Reshaping a nanobody against an Arm DNA-binding domain-containing protein

The target, an Arm DNA-binding domain-containing protein from Pseudomonadota: MLTDKRAKALKPTDKPVFDSKVTGLLLTPIKAGCKWILRFTSPVTRKRRDAGLGTYPEISIAEVRDKALAMRKLIDNGEDPIYQRHRDREVAAVAAAALTFEKAARQVHEELKPGWKNEKHAAQ

The starting nanobody: EVQLVESGGGLVQAGESLRLSCAASGSISGIYVMGWYRQPPGKQREGVAAITSFGTTVYAESVKGRFAISKANAKNTVYLQMNSLRPEDTAVYYCKVDQSRGDYWGQGTQVTVSS

Predicted complex (target, then binder):
């Protein structure tokens, strides 16, 4: 069971502690503190991978569970969250462009979401 | 198939705050971006704020420093904290969710800011 009490007691020689709420989420000791990892099988490469999620207590148990759940949802959709995280800045830039107006929103729609146009056309 | 339900709209006075919520339900796959758009009376819909699945936030210039977007992935919910509201913020606010299988819009919630 992963708790703040257990996390604070973790020593460098201890084995990782797995979270009971998010599959594959673990806390492991490192030289100076503890590191959050999501361990998963990539649906793209079929290999086991570890995604770093930060350190305890800088990232709290509640915060990391929320981050890990987002990654688990990508995995369940057949996507590798490490690859998608590397593209996060690009995704944010496209989202920012979509906020500014019609042309950008149309371009973002074409790149990300063909289905949005169908839904809006049906509603008219 | 995704349904989006906005809540938290209403009538407030200038300078007050509101918090909007948008809960996504149905066939949720991997969500890439959640965001808020608004349509002021007689004007075109405009973007307000967006947040990526990894928590990166972007804002329209007109709301920077006043509005804050956040999310709870466990609930598939995005929030918009709107502080220091102005009459110019009066609009119907729409939630938008972009995911791998398409994007989806909510029905909208009215926000009215009076002097």

The site is a largely helical stretch of the target. Residues are numbered sequentially along each chain, without an antibody numbering scheme. All structures are computed, and every effect on binding is a judgment drawn from a predicted interface rather than a measurement.

In the nanobody's CDR2, F54 lies against the target's M71, L74, Q84, R85 and D88. Its neighbours T52 and T56 hydrogen bond to D88, and V58 rests on the target's A92, A95, A96 and L99. In CDR1, Y32 meets the target's L74 and E79, and V33 its A95. From CDR3, S100 hydrogen bonds to the target's N77. The framework sets Y37 against the target's L99, while N73, A74 and N76 supply hydrogen bonds to the target's D66 and K73. Every swap is in the nanobody and is made on the running best, initially this design.

The first variant combines G30P, S53V and V58D, and predicted binding is much weaker. No reliable pose emerges, so only the old contacts offer clues. G30 and S53 only graze the target, whereas V58 covers its nonpolar patch of A92, A95, A96 and L99. Burying aspartate there is probably costly, although proline could also distort CDR1.

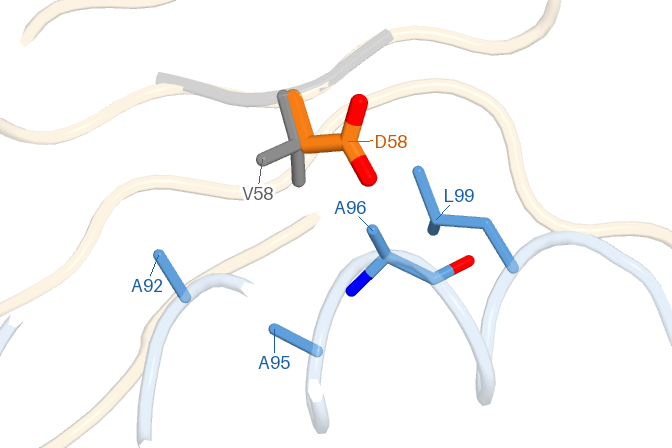
V58D near the target's A92, A95, A96 and L99, with the variant laid onto the earlier pose; in close-ups the old side chain is gray, the new one orange and target residues blue. Only one of the repeated predictions is pictured each time, with dashes for its possible hydrogen bonds; the discussion ignores those that don't recur across predictions.

With G30H, T52I and Y104N, the modelled interface deteriorates sharply, and the nanobody cannot be placed with confidence. Isoleucine lacks the hydroxyl that T52 offers the target's D88, and histidine adds bulk close to the target's K73, L74 and N77. Either might matter. Y104, in CDR3, has no lasting contact to lose.

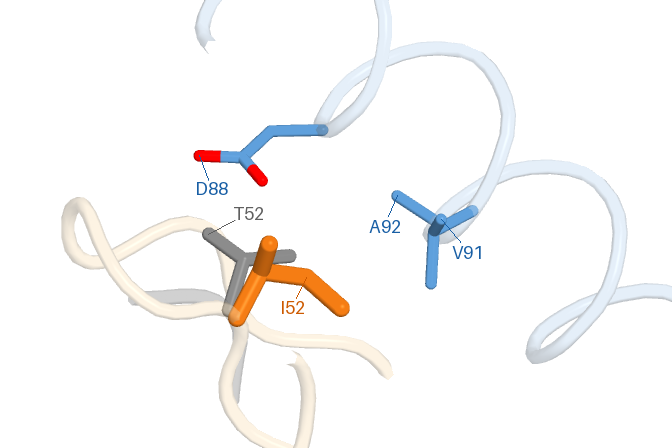
T52I beside the target's D88, V91 and A92.

Y32H on its own is predicted to bind more tightly. Tyrosine leans on the target's L74 and E79 and hydrogen bonds to E79. Histidine keeps both interactions with E79 but lets go of L74. A smaller polar ring may fit more comfortably beside the glutamate, though no added contact explains the gain. Y32H enters the running best.

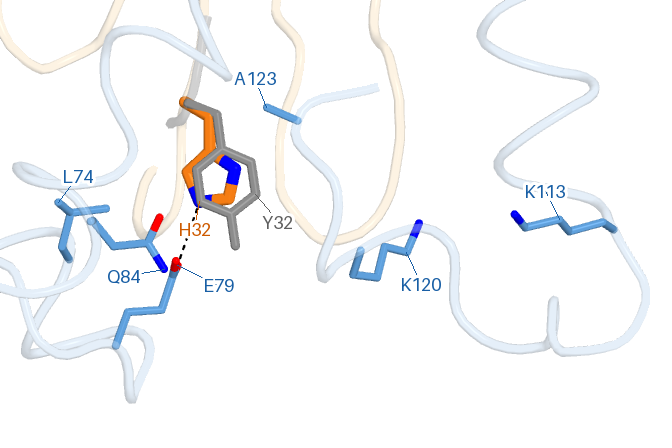
Y32H with the target's L74, E79, Q84, K113, K120 and A123.

When I28Q, F54T and R101Y come together, computed binding goes down steeply and the pose becomes uncertain. I28 and R101 only brush the target, at K73 and K120 respectively. F54 is the likeliest source of the loss, since threonine is too short to span the surface from the target's M71 to D88, but this variant cannot separate the swaps.

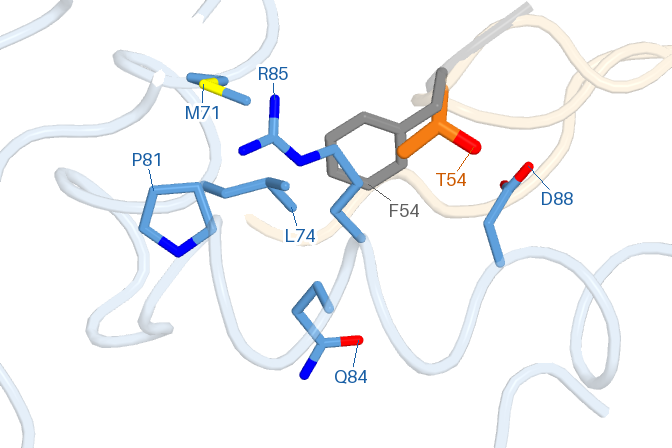
F54T among the target's M71, L74, P81, Q84, R85 and D88, with the variant laid onto the earlier pose.

The combination of G30Q, T52S and S53V is predicted to bind far more weakly, with no dependable pose. Serine retains a hydroxyl for the target's D88 but lacks threonine's methyl group, which may help T52 fit against the target's V91 and A92. The other swaps enlarge residues at the edge of contact, so crowding is also possible.

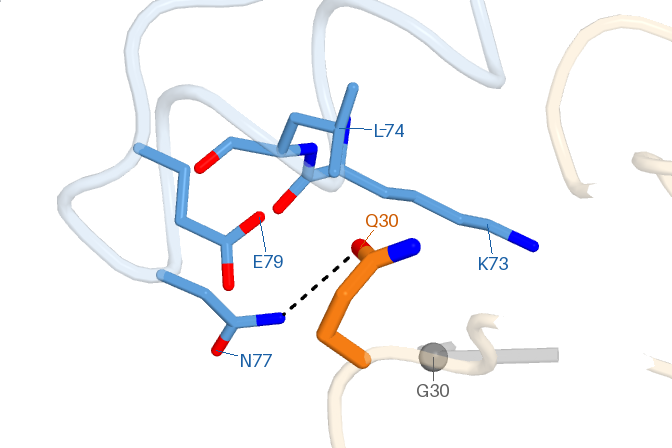
G30Q near the target's K73, L74, N77 and E79.

Next comes S100R alone, and predicted binding is much weaker. Serine's hydrogen bond to the target's N77 disappears, and arginine finds no stable partner. The nanobody's H32 also loses its hold on the target's E79, and T52 its contact with V91. The long, charged side chain apparently unsettles the interface beyond its own position.

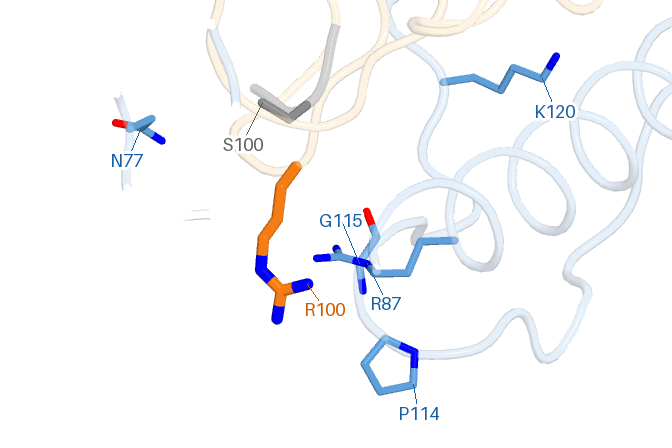
S100R with the target's N77, R87, P114, G115 and K120.

Another single swap, F54R, makes the modelled interface deteriorate severely, leaving no trustworthy pose. Arginine might seem a suitable partner for the target's D88, but it would also bring positive charge near R85 and take a flat, nonpolar ring away from M71 and L74. This hollow appears to favor that ring over a possible salt bridge.

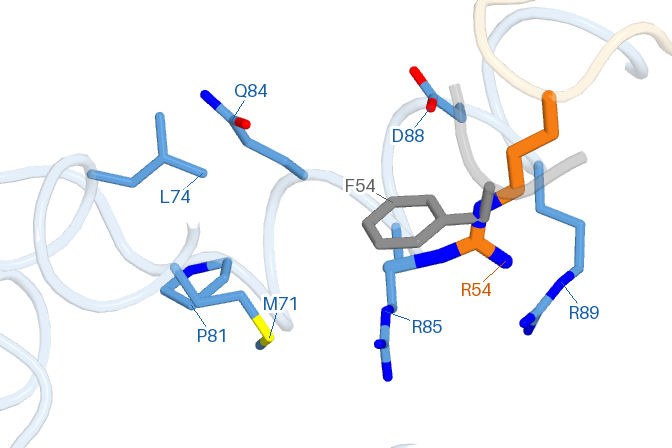
F54R among the target's M71, L74, P81, Q84, R85, D88 and R89.

For G30T, F54Y and V58I, computed binding goes down a long way, and the placement is unresolved. Each swap adds bulk: a branched side chain near the target's N77, a hydroxyl on the ring beside its M71 and L74, and an extra carbon over its alanine patch. A close fit could leave little room for these, but none can be blamed individually.

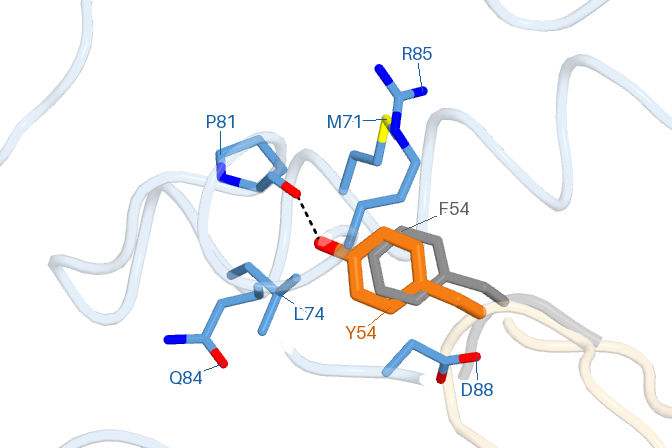
F54Y among the target's M71, L74, P81, Q84, R85 and D88.

The variant carrying S29D, S53I and T56V is predicted to bind more weakly. V56 still meets the target's A92 but cannot hydrogen bond to D88. I53 gains contact with the target's L74, while D29 loosens from its N77. The pose shifts, bringing the nanobody's I31 against the target's E79 and Q84 and T52 closer against D88, while H32 and S100 lose their hydrogen bonds. The new packing does not seem to repay the lost polar contacts.

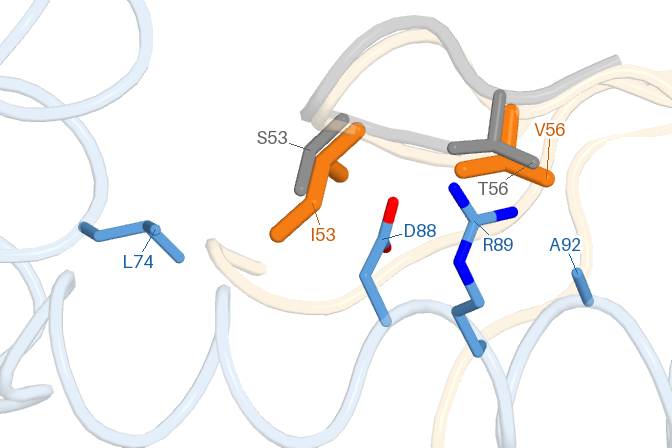
T56V and S53I with the target's L74, D88, R89 and A92.

With S29V, S100R and R101Y, predicted binding is weaker. V29 preserves the contact with the target's N77, but R100 gives up the hydrogen bond to it and only skims the target's E119. Y101 finds no regular partner. The nanobody's W105 gains contact with the target's E102, and H32 sits less closely on E79. The loss is milder than with S100R alone, so the companion swaps may partly compensate.

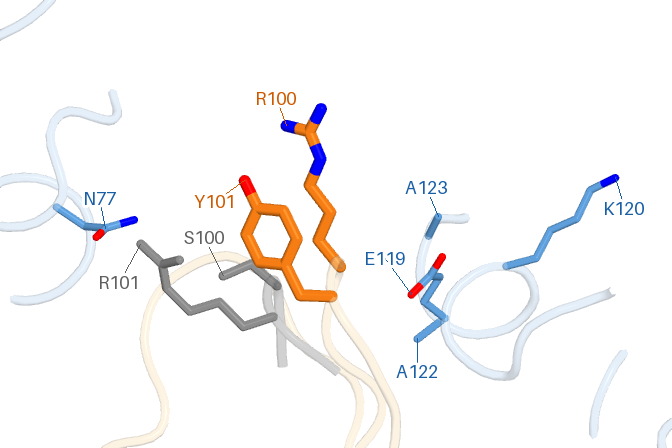
S100R and R101Y with the target's N77, E119, K120, A122 and A123.

Combining S29Y, V58W and D98T makes the modelled interface deteriorate greatly, and no convincing pose is found. D98, in CDR3, has no persistent target contact. The other swaps put large rings where small residues lie against the target. Tryptophan is nonpolar, but may be too big for the space valine occupies over the target's A92, A95 and A96.

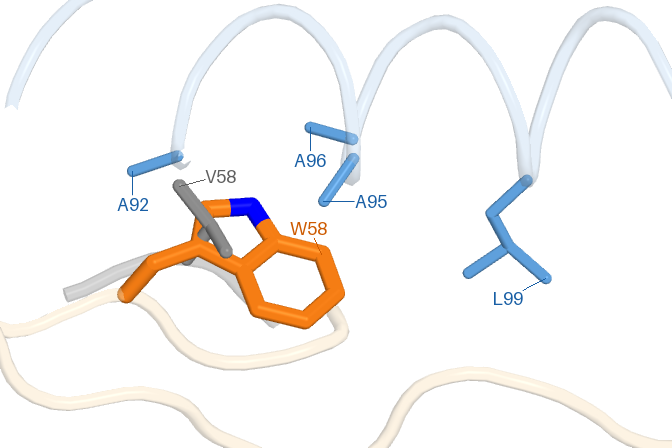
V58W over the target's A92, A95, A96 and L99.

A variant with H32Y, F54G and G102S is predicted to bind much more weakly and has no well-defined pose. It restores the less favorable tyrosine beside the target's E79 and changes a CDR3 glycine that hardly reaches the target's K120. Probably more serious, glycine at 54 leaves no side chain to cover the target's M71 and L74.

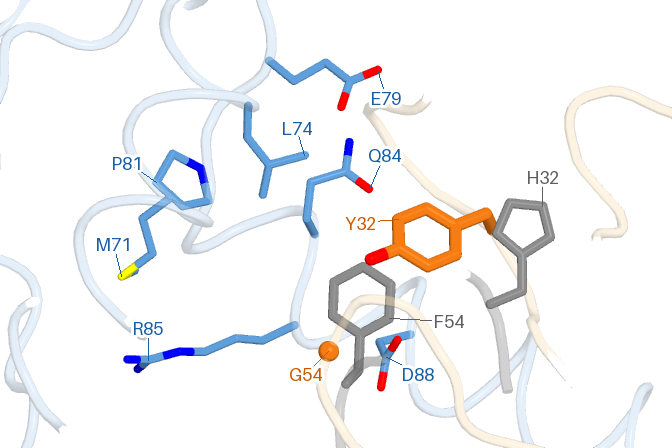
F54G and H32Y with the target's M71, L74, E79, P81, Q84, R85 and D88.

With F54H, T56Y and D98N, computed binding goes down heavily, again without a credible pose. Histidine keeps a ring at 54, but a smaller, more polar one. Tyrosine is unlikely to put its hydroxyl where T56 reaches the target's D88. Two neighbouring interactions are thus at risk, while D98 has little direct role.

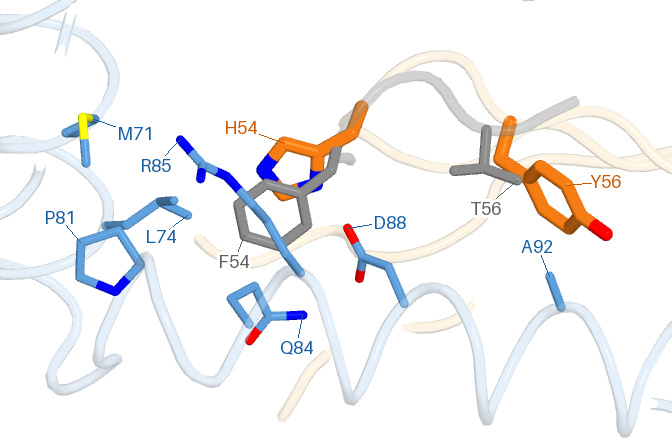
F54H and T56Y with the target's M71, L74, P81, Q84, R85, D88 and A92.

Y59W, G102S and D103S are introduced together, and the modelled interface improves. W59 in CDR2 only grazes the target's L99, as tyrosine does, and the new CDR3 serines give up faint contacts with the target's K120 and Q124. Elsewhere, H32 and T52 lose some packing, and S100 loses its hydrogen bond to the target's N77, which therefore seems dispensable. The contacts do not explain the gain. All three swaps join Y32H in the running best.

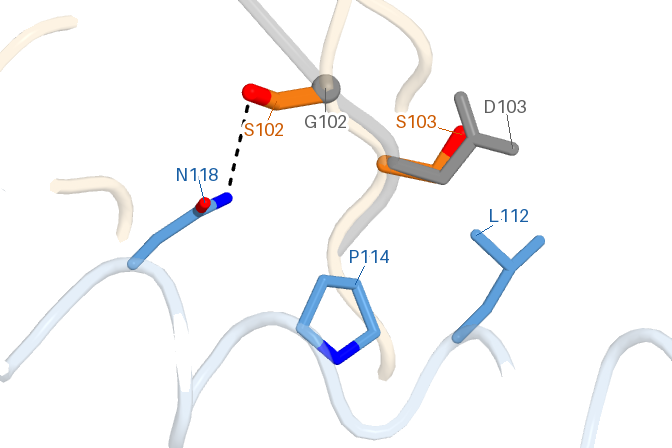
D103S and G102S with the target's L112, P114 and N118, with the old binder laid onto the new pose.

For S29T, G30A and S53T, predicted binding is stronger. Each swap adds one methyl group. A30 and T53 now settle against the target's L74, which their predecessors only skirt, and A30 also meets its N77, although T29 loosens from N77. The backbone of the nanobody's A74 gains a hydrogen bond to the target's D66. Small additions plausibly fill gaps around the leucine without crowding it. The credit belongs to the set, and all three are carried forward.

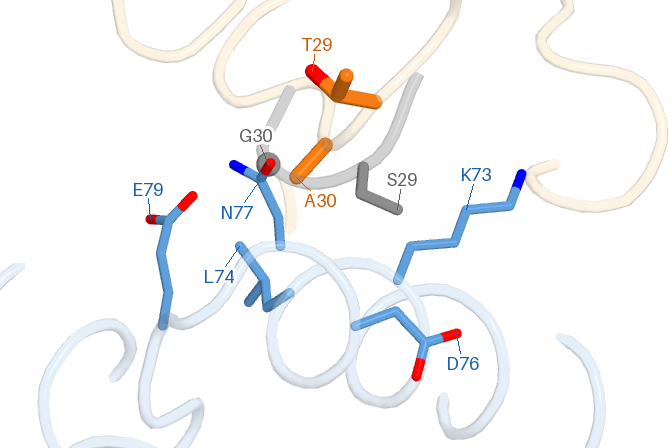
G30A and S29T with the target's K73, L74, D76, N77 and E79.

With H32Y, V58N and S100L, the nanobody is predicted to bind far more weakly. Y32 regains the target's L74 but loses the hydrogen bond to E79. N58 hydrogen bonds to the backbone of the target's A92 and still meets A96, but abandons A95 and L99. L100 trades light contact with the target's N77 and E79 for K113. Poorer coverage of the nonpolar patch and the lost E79 bond may both contribute.

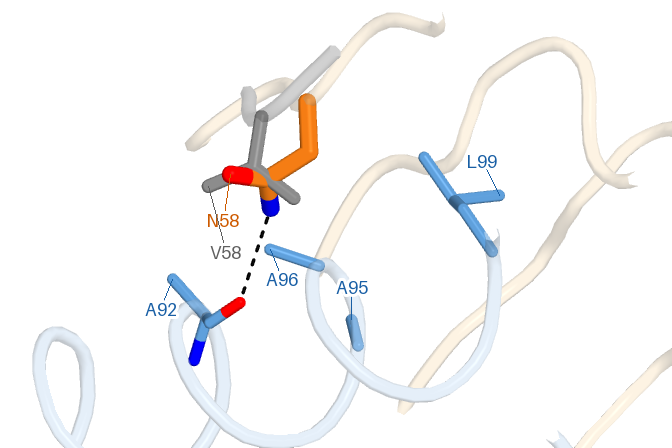
V58N over the target's A92, A95, A96 and L99.

When F54T is made alone, computed binding goes down drastically, and no firm pose remains. Threonine, which earlier came with two other swaps, is here sufficient for the loss. The likely reason is that its short, polar side chain cannot replace the ring's broad contact with the target's M71, L74, Q84, R85 and D88.

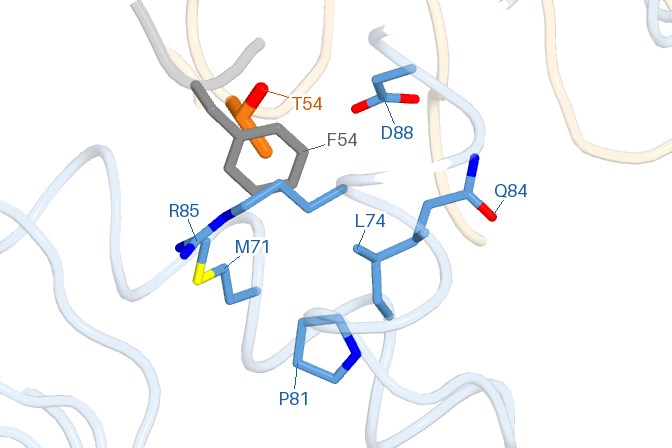
F54T among the target's M71, L74, P81, Q84, R85 and D88.

The best design overall carries S29T, G30A, Y32H, S53T, Y59W, G102S and D103S. Its interface is modelled with confidence, and it is predicted to bind much more tightly than the starting nanobody.

Its sequence: EVQLVESGGGLVQAGESLRLSCAASGSITAIHVMGWYRQPPGKQREGVAAITTFGTTVWAESVKGRFAISKANAKNTVYLQMNSLRPEDTAVYYCKVDQSRSSYWGQGTQVTVSS

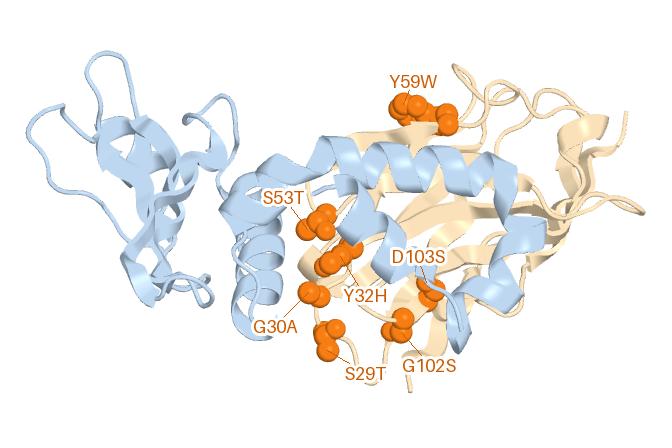
The whole final complex, with the target pale blue, the nanobody pale orange and side chains that differ from the start as orange spheres.

Against this target, the predictions favor phenylalanine at nanobody position 54, in the hollow formed by the target's M71, L74, Q84, R85 and D88. Arginine and threonine each weaken predicted binding on their own, and no combination that replaces the ring fares well. They also favor threonines at 52 and 56 for hydrogen bonds to the target's D88, and a compact valine at 58 over its A92, A95, A96 and L99, though these positions change only alongside others.

Around the target's L74 and E79, the preference is for histidine at 32 and, as a set, alanine at 30 with threonines at 29 and 53. The framework contributes too, although no swap tests it. N73, A74 and N76 hydrogen bond to the target's D66 and K73, Y37 lies on its A98, L99 and E102, and W105 meets its E102 and R106. The nanobody's R45 forms a salt bridge with E102, despite lying near the like-charged R106.

The predictions argue against replacing F54 or putting a long side chain such as arginine at 100. More tentatively, they discourage bulk at 30, polar or larger residues at 58, and removal of the hydroxyls facing the target's D88. They favor a preserved CDR2 core with modest adjustments around its edge.